Client: The target is the Protein NO VEIN C-terminal domain-containing protein from Weeksellaceae.

Target sequence: MIREFERFFDQKDLCILEILDKHTFIYEDEVSKKGVFVQDNEIYHIHIENLKRENFHFIQNDDCVMKSVEGGQCDYVVFNNEHLHFVEVKATNQNLKTHKKKLYRQLENTFKYYKGFMEKFEAKHALVCFESINPRGYVKRKIPQSSNSEKKVLFKMLYNIELVEGNYIKLE

Starting minibinder: MKVKLVGVTAEILESDPEKVRLGFTMKFDDGREARALTSIPLSLAGKTITIRLENFGIDAEVEVELIEPNKVSAKLIN

Predicted structure:
């Protein structure tokens, strides 16, 4: 799928990381707003498990592939040859649902931009991450109080995309 | 975590033969590796260029050489 990605998008800006590792842990840096690699004993937002043991691609989408889109765009895109994941990290988790409206708009803007490319995948997901994971700690996690089941249905119907909340991507 | 640039590869892009894919091999302190990918015009072959790996805070000086009509190689300068 990397060849197809390169066909749809001009890659002069170093937006692509090619990774073979079985486990990858990503933390969104608070200052740069970019995903950085961390060790499995550090605080992270996204854990990517590469069960297929083939190269997968981690795309810095925000302010790299997509720039200055009205309403914004999602942070990252992760794919192997068969599965595609759009990723939005909301590092400051608030209980107010008005932030979810902006988040879903950012995802939908990204779907539109990726339409020709994403239609080549068998399985597509959108992962929304509200909290970090501390693998060492007994951190008080906010228990998720709600999901927007209307948006989940809509994303599946309109885009064939499974909307999920969490910290985990499985590449199989 | 600190990252070190340990290598570069080049190949003519299948989708556009006037472009060269550059792959920068990055090695992390914990032994993990990743390749950062970009493309440049083939017309820059024979020139030393600077490419900023912003996500890692590294500048790479690279020279691409046309070995055969359809084959390139790259090297890090210094």
């Amino acid at each position: 799928m990397i060849r197809e990605f390169e066909r749809f998008f001009d890659q002069k800006d170093l937006c692509i990381l090619e990774i073979l590792d079985k486990h990858t842990f990503i933390y969104e840096d608070e200052v740069s707003k970019k995903g950085v690699f961390v060790q499995d004993n550090e605080i992270y937002h996204i854990h990517i498990e590469n069960l297929k043991r083939e190269n997968f691609h981690f795309i810095q989408n925000d302010d790299c592939v997509m720039k200055s889109v009205e309403g914004g765009q999602c942070d990252y895109v992760v794919f192997n040859n068969e599965h595609l994941h759009f990723v939005e990290v909301k590092a400051t988790n608030q209980n107010l649902k008005t932030h979810k409206k902006k988040l879903y708009r950012q995802l939908e803007n990204t779907f539109k931009y990726y339409k020709g490319f994403m239609e080549k995948f068998e399985a597509k997901h959108a992962l929304v991450c509200f909290e970090s994971i501390n693998p060492r700690g007994y951190v008080k996690r906010k228990i998720p109080q709600s999901s927007n089941s209307e948006k989940k249905v809509l994303f599946k119907m309109l885009y064939n995309i499974e909307l999920v909340e969490g910290n985990y991507i499985k590449l199989e | 975590m600190k990252v070190k640039l340990v290598g570069v590869t080049a190949e003519i892009l299948e989708s556009d033969p006037e472009k060269v894919r550059l792959g920068f091999t990055m090695k992390f302190d914990d032994g993990r590796e990743a390749r950062a990918l970009t493309s440049i015009p083939l017309s820059l072959a024979g020139k030393t260029i600077t490419i900023r790996l912003e996500n890692f805070g590294i500048d790479a000086e690279v020279e691409v050489e046309l070995i055969e009509p359809n084959k390139v190689s790259a090297k890090l300068i210094n």

Consultant: All structures and binding outcomes here are computational predictions, not assay results.

Client: The binder's F28 rests against target F37. In the model, does F28L tighten or loosen the complex?

Consultant: It loosens it greatly, and no reliable bound arrangement emerges. Leucine probably cannot replace the broad contact between aromatic rings. The starting design remains our reference, the best so far, on which each change is made.

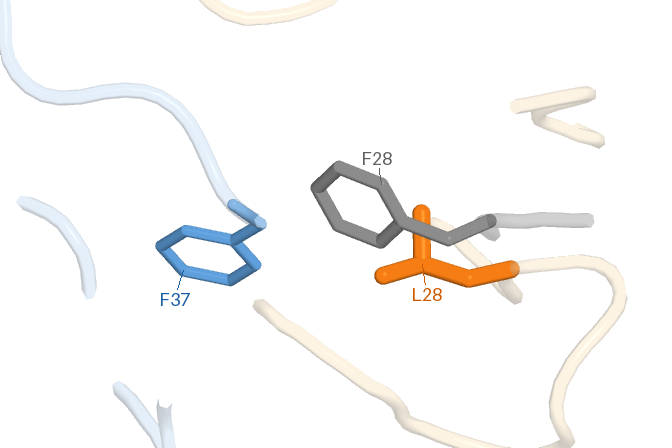
F28L beside target F37, with the old side chain gray, the new one orange and the target blue. Here and below, any dashes link polar atoms that lie close in one sampled model; the text follows the consensus of the predictions, so the two can differ.

Client: Binder R32 lies against target D21 and hydrogen-bonds to the backbone of V38. Briefly, R32A and binding?

Consultant: Predicted binding is severely impaired, with no dependable placement of the binder. Alanine lacks arginine's reach, charge and hydrogen-bonding side chain, any of which could matter.

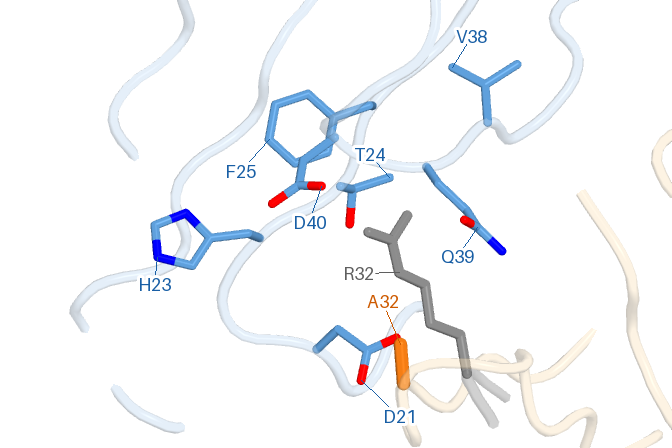
R32A with nearby target residues, including D21 and V38.

Client: Binder A34 touches target F37, binder R35 makes a backbone hydrogen bond and a salt bridge with target E18, and binder F56 touches target L17. Might A34W+R35Y+F56V bind more poorly?

Consultant: Yes, far poorer binding is expected, and the complex is left uncertain. Tryptophan may crowd the interface and tyrosine cannot keep the salt bridge, but this design does not separate the changes.

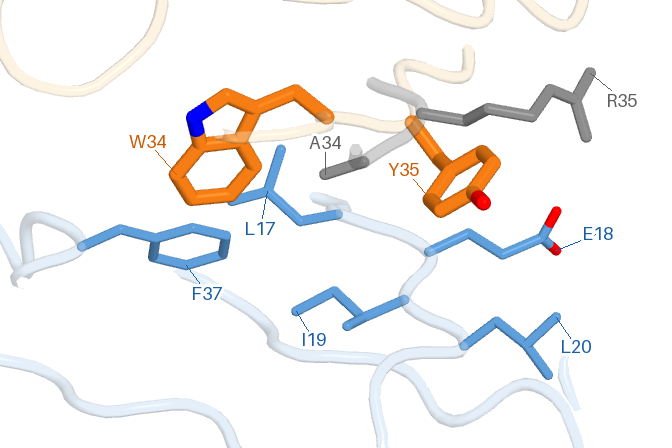
A34W and R35Y laid onto the reference pose, near target E18 and F37.

Client: Binder L53, in a loop, contacts target L14. Compared with the reference, does L53F improve binding?

Consultant: Yes, predicted binding improves, and this becomes the reference. F53 still meets L14, and its larger ring may cover that hydrophobic side chain better. Binder T38 gains a hydrogen bond to the backbone of target D13, while binder F56 leaves target L17.

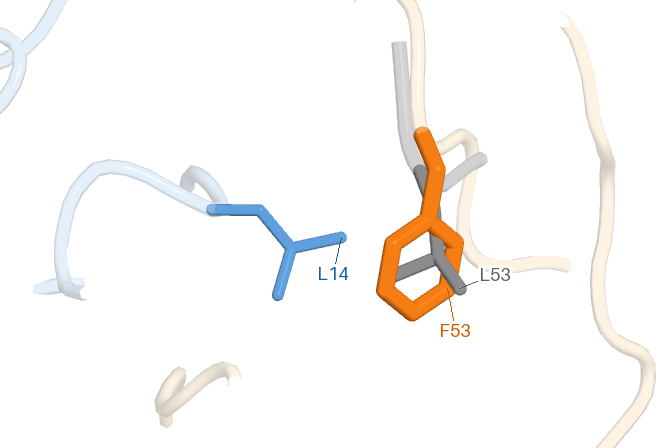
L53F beside target L14.

Client: Binder R35, F53 and N55 contact target E18, L14 and K34, respectively. Does R35M+F53K+N55I weaken or strengthen the association?

Consultant: It weakens it sharply in the model. M35 keeps only the backbone bond to E18, K53 still lies against L14, and I55 just grazes target G35 and Q60. Losing the salt bridge and placing a charge beside leucine could both contribute.

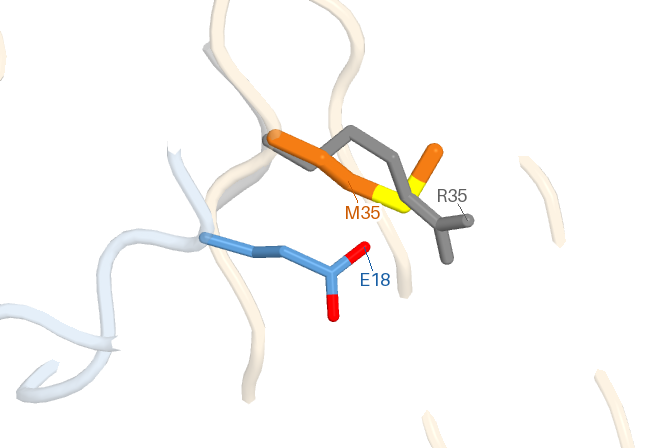
R35M beside target E18.

Client: Binder R21 forms a salt bridge with target E6, binder A36 brushes target L14, I16 and L17, and binder S39 hydrogen-bonds to the backbone of target Q11. Good or bad for binding: R21K+A36I+S39T?

Consultant: Very bad, by prediction, with no trustworthy complex to inspect. The branched side chains may fit poorly against the target, or lysine may fall short of E6.

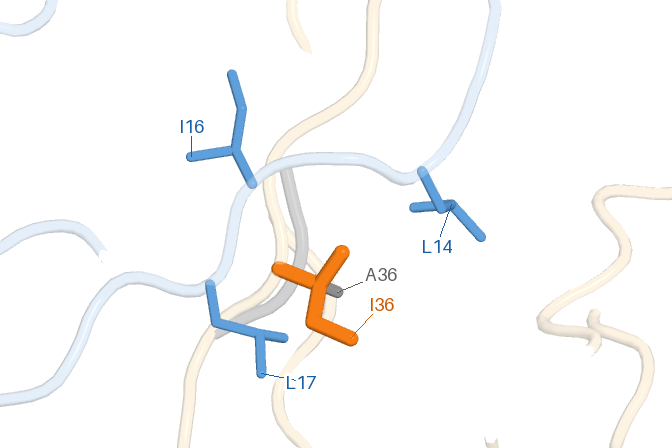
A36I laid onto the reference pose, near target L14, I16 and L17.

Client: Binder S15 touches target R7, and binder A34 touches target F37. Binder L37 nestles against target I2 and I16, pairing with the latter's backbone. Does S15T+A34V+L37G tighten or loosen the modelled complex?

Consultant: It loosens it, and the binder shifts. T15 has no lasting contact, V34 skims target E18 and I19, and G37 hardly reaches target D13. Salt bridges to target R3, D10 and E18 disappear, though one forms with D13. Glycine is a plausible contributor, since it removes a hydrophobic side chain and makes a strand more flexible.

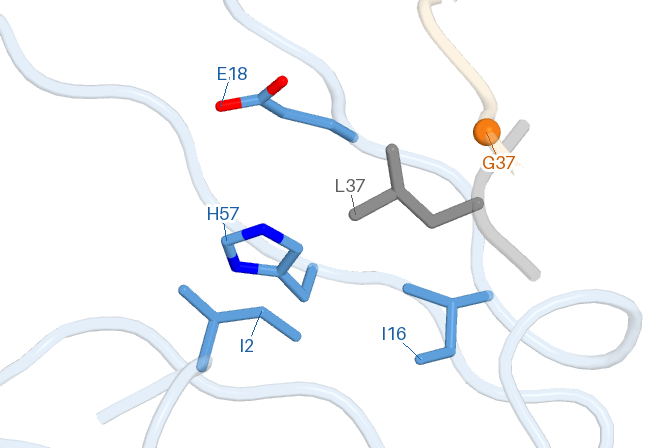
L37G with target I2, I16, E18 and H57.

Client: In the current reference, binder R32 touches target D21 and F37 and bonds to the backbone of V38. What does R32Y do to binding?

Consultant: It impairs predicted binding greatly. Y32 lies against target D21, H23 and T24 and bonds to the H23 backbone, abandoning F37 and V38. Binder N55 also loses target K34. Together with the alanine result, this suggests the site favors arginine's reach and positive charge, which bulk alone cannot replace.

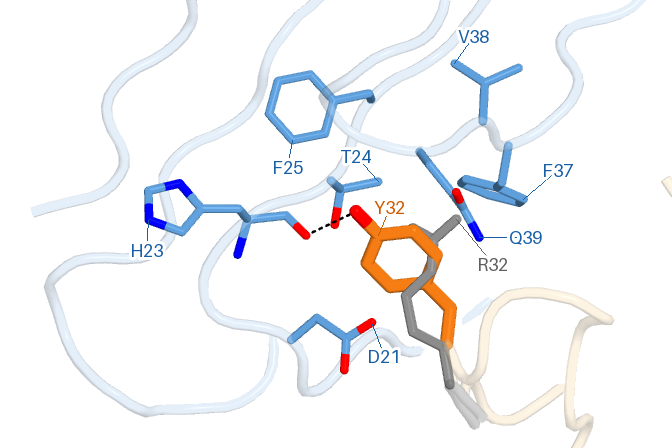
R32Y among target residues including D21, H23, T24, F37 and V38.

Client: Binder A36 makes only glancing contact with target L14, I16 and L17. Might A36Y bind more poorly?

Consultant: Yes, poorer binding is expected. Y36 settles against L17 and binder L37 gains target E18, but binder T38 loses its hydrogen bond to target Q11, and binder N55 loses target K34. Accommodating the ring seems to cost more than it adds.

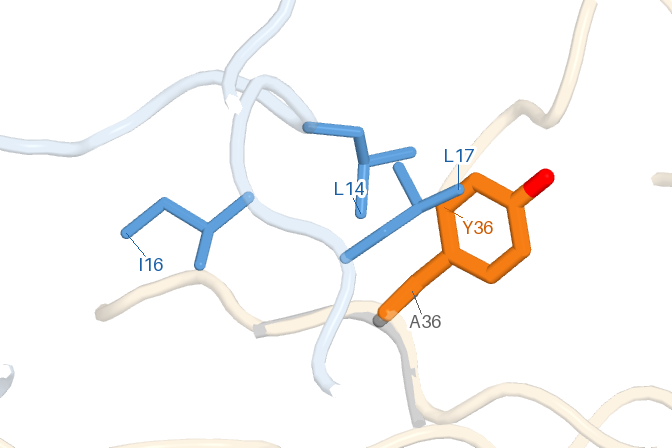
A36Y with target L14, I16 and L17.

Client: Binder R35 holds target E18 through both backbone and side chain. Does R35Y alone improve on the reference?

Consultant: No, predicted binding declines steeply, and the model cannot place the binder with confidence. Losing the positive charge opposite E18 is the likely cause.

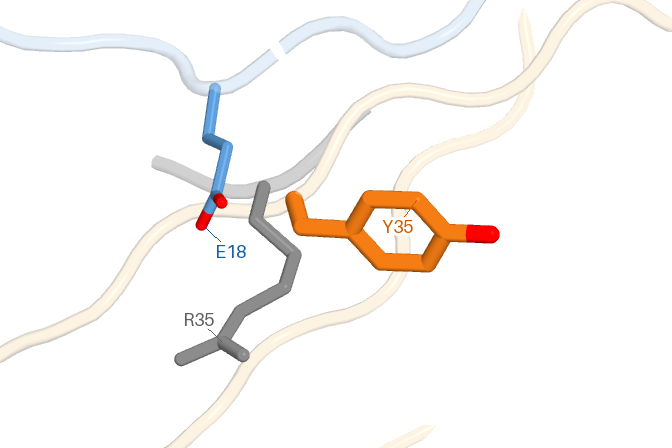
R35Y beside target E18.

Client: At that same contact with target E18, does R35Q weaken or strengthen the association?

Consultant: It weakens the computed association greatly. Q35 retains the backbone bond and binder L37 now touches E18, but the salt bridge is gone. A polar, neutral side chain apparently is not enough.

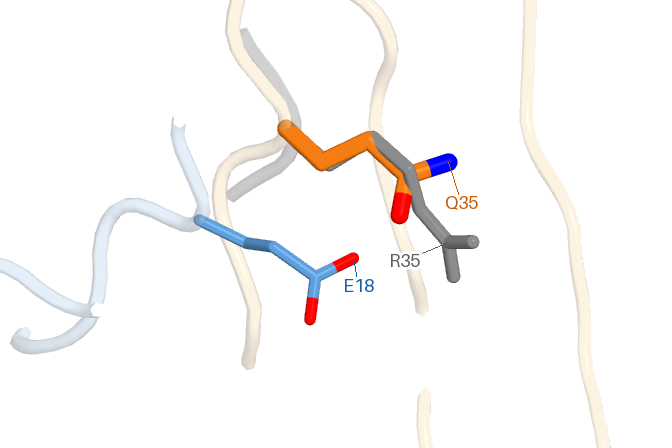
R35Q beside target E18.

Client: Binder V3 and I67 have no persistent target contact, while A36 grazes target L14, I16 and L17. Is V3L+A36Y+I67E good or bad for binding?

Consultant: Very bad in the prediction, which yields no convincing complex. A36Y was already unfavorable alone. The other changes might disturb the binder's fold, but the contacts do not explain the further loss.

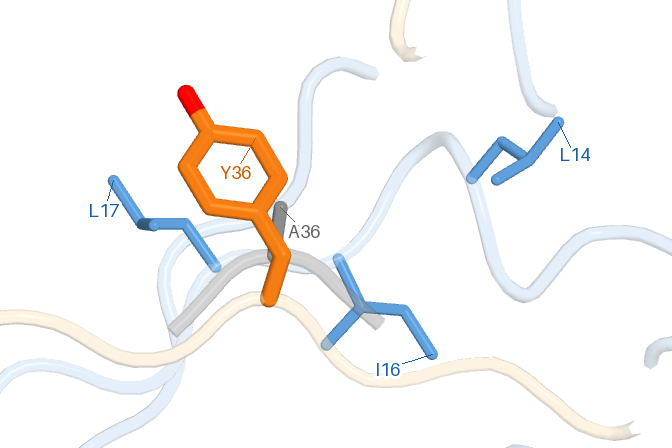
A36Y near target L14, I16 and L17.

Client: R35L replaces the binder's salt-bridge partner for target E18. Does the modelled complex tighten or loosen?

Consultant: It loosens greatly, leaving no well-defined binding mode. Leucine offers hydrophobic surface where the acidic E18 appears to need an opposite charge.

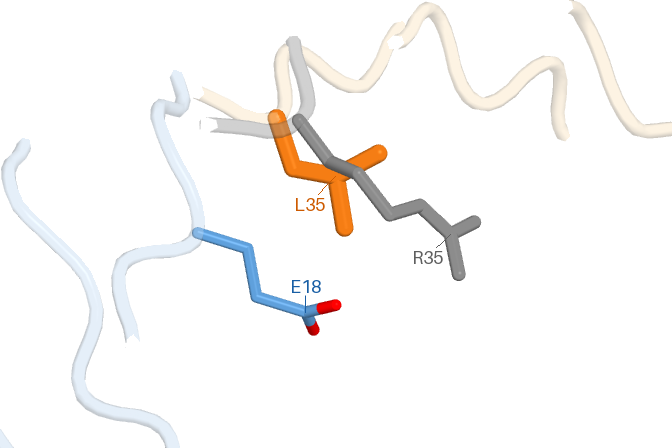
R35L laid onto the reference pose, beside target E18.

Client: Binder M1 touches target F37 and V38, binder R32 engages target D21, F37 and V38, and binder R35 pairs with target E18. Briefly, M1K+R32E+R35Y and binding?

Consultant: Heavily impaired in the model, with no credible bound position. R35Y alone was very damaging, and E32 may add repulsion from D21. The effect of M1K cannot be separated out.

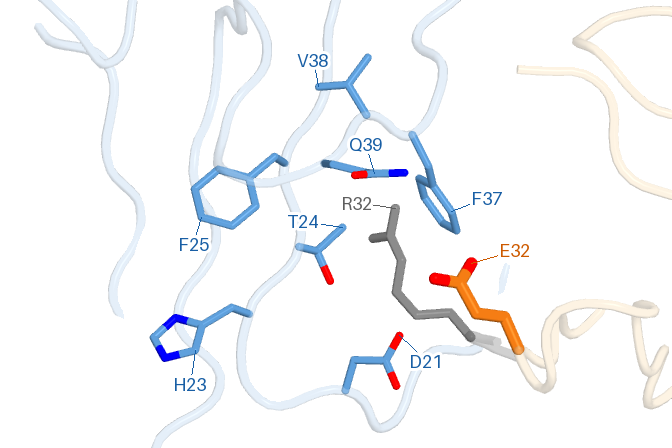
R32E laid onto the reference pose, near target D21, F37 and V38.

Client: R35A trims the binder side chain that bridges to target E18 down to a methyl group. Might it bind more poorly?

Consultant: Yes, much poorer binding is expected. The backbone bond to E18 survives, but binder L37 loses both its packing and backbone pairing with target I16, and binder S15 loses target R7. New contacts from binder M26, L37 and S39 to target L17, E18 and D13, respectively, do not compensate. Small, polar, aliphatic and aromatic replacements all fare badly, pointing to the missing charge.

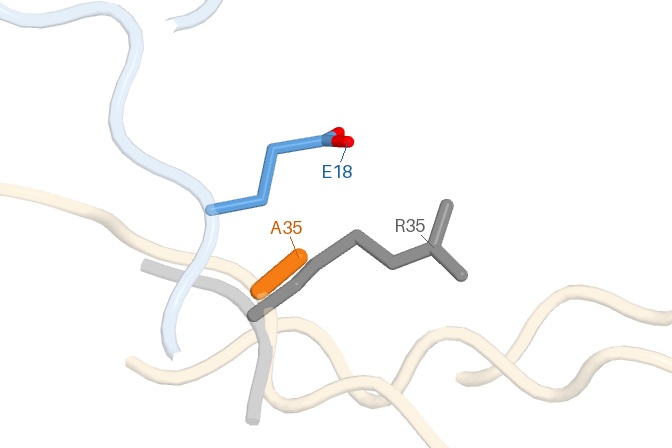
R35A beside target E18.

Client: Binder V6 and E54 make no sustained target contact, and R52 only brushes target L14. Does V6L+R52K+E54K bind better than the reference?

Consultant: Yes, predicted binding improves greatly, and this becomes the reference. L6 still has no regular target partner, while K52 and K54 merely graze target L14 and K34. The gains lie elsewhere: binder K2 forms a salt bridge with target D29 and touches V36, and binder V3 pairs backbones with target F37. Binder M1, S15 and K19 lose contacts with target V38, R7 and D10, respectively. L6 may reposition the binder's N-terminus, but no single change can be credited.

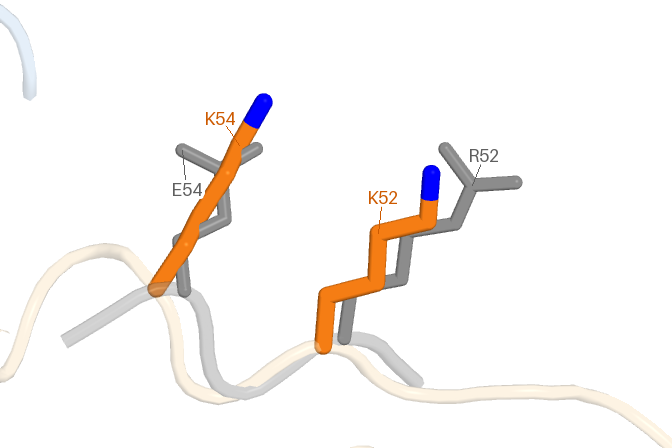
R52K and E54K, with no target residue close enough to be drawn.

Client: Binder E18 and K27 have no stable target contact, and M26 lightly touches target L17. Does E18K+M26L+K27E weaken or strengthen the association?

Consultant: It weakens it sharply in the model. The changed residues engage the target no more than before, yet binder K2 loses target D29 and V36, and binder V3 loses its backbone bond to target F37. Contacts with target R7 and D10 return, and binder R32 bonds to the backbone of target H23. The damage looks indirect, perhaps arising from release of the N-terminus.

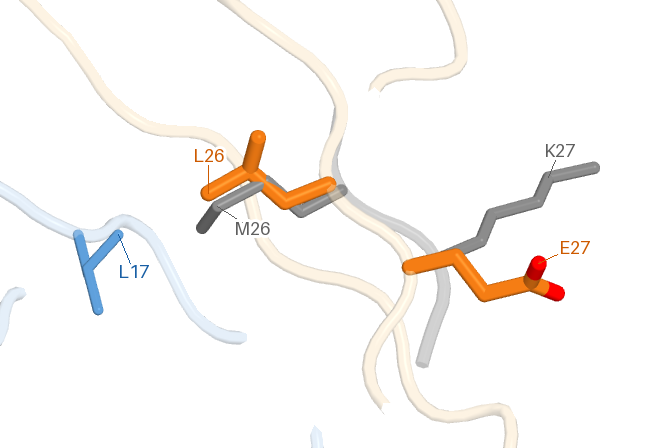
M26L and K27E with target L17.

Client: Which design comes out best overall?

Consultant: The one carrying V6L+R52K+L53F+E54K, which has a confidently modelled interface and is predicted to bind far better than the start.

Final sequence: MKVKLLGVTAEILESDPEKVRLGFTMKFDDGREARALTSIPLSLAGKTITIKFKNFGIDAEVEVELIEPNKVSAKLIN

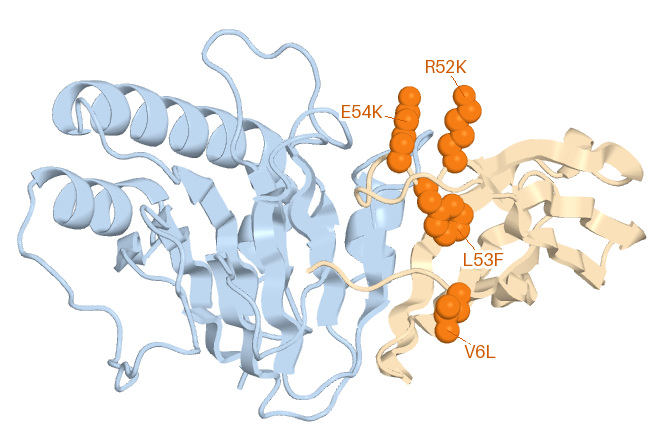
The whole final complex, with the target pale blue, the binder pale orange and side chains that differ from the start as orange spheres.

Client: What does this target want from a binder?

Consultant: The predictions favor a binder strand whose positions 35 and 37 pair with the backbone of target E18 and I16. They favor arginine at binder positions 35 and 32, which in the final complex form salt bridges with target E18 and D21. Phenylalanine outperforms leucine at binder position 28, against target F37, and at 53, against target L14.

Less directly, they support a hydrophobic side chain at binder position 37, against target I2 and I16, and an N-terminus where K2 meets target D29 and V3 pairs with target F37. Binder F56 covers target L14 through L17, and binder E14 and R21 bridge to target R3 and E6, though no design isolates their contributions.

The predictions argue against neutral replacements for R32 or R35, a bulky ring at binder position 36 and, more tentatively, glycine at 37 or lysine at 53.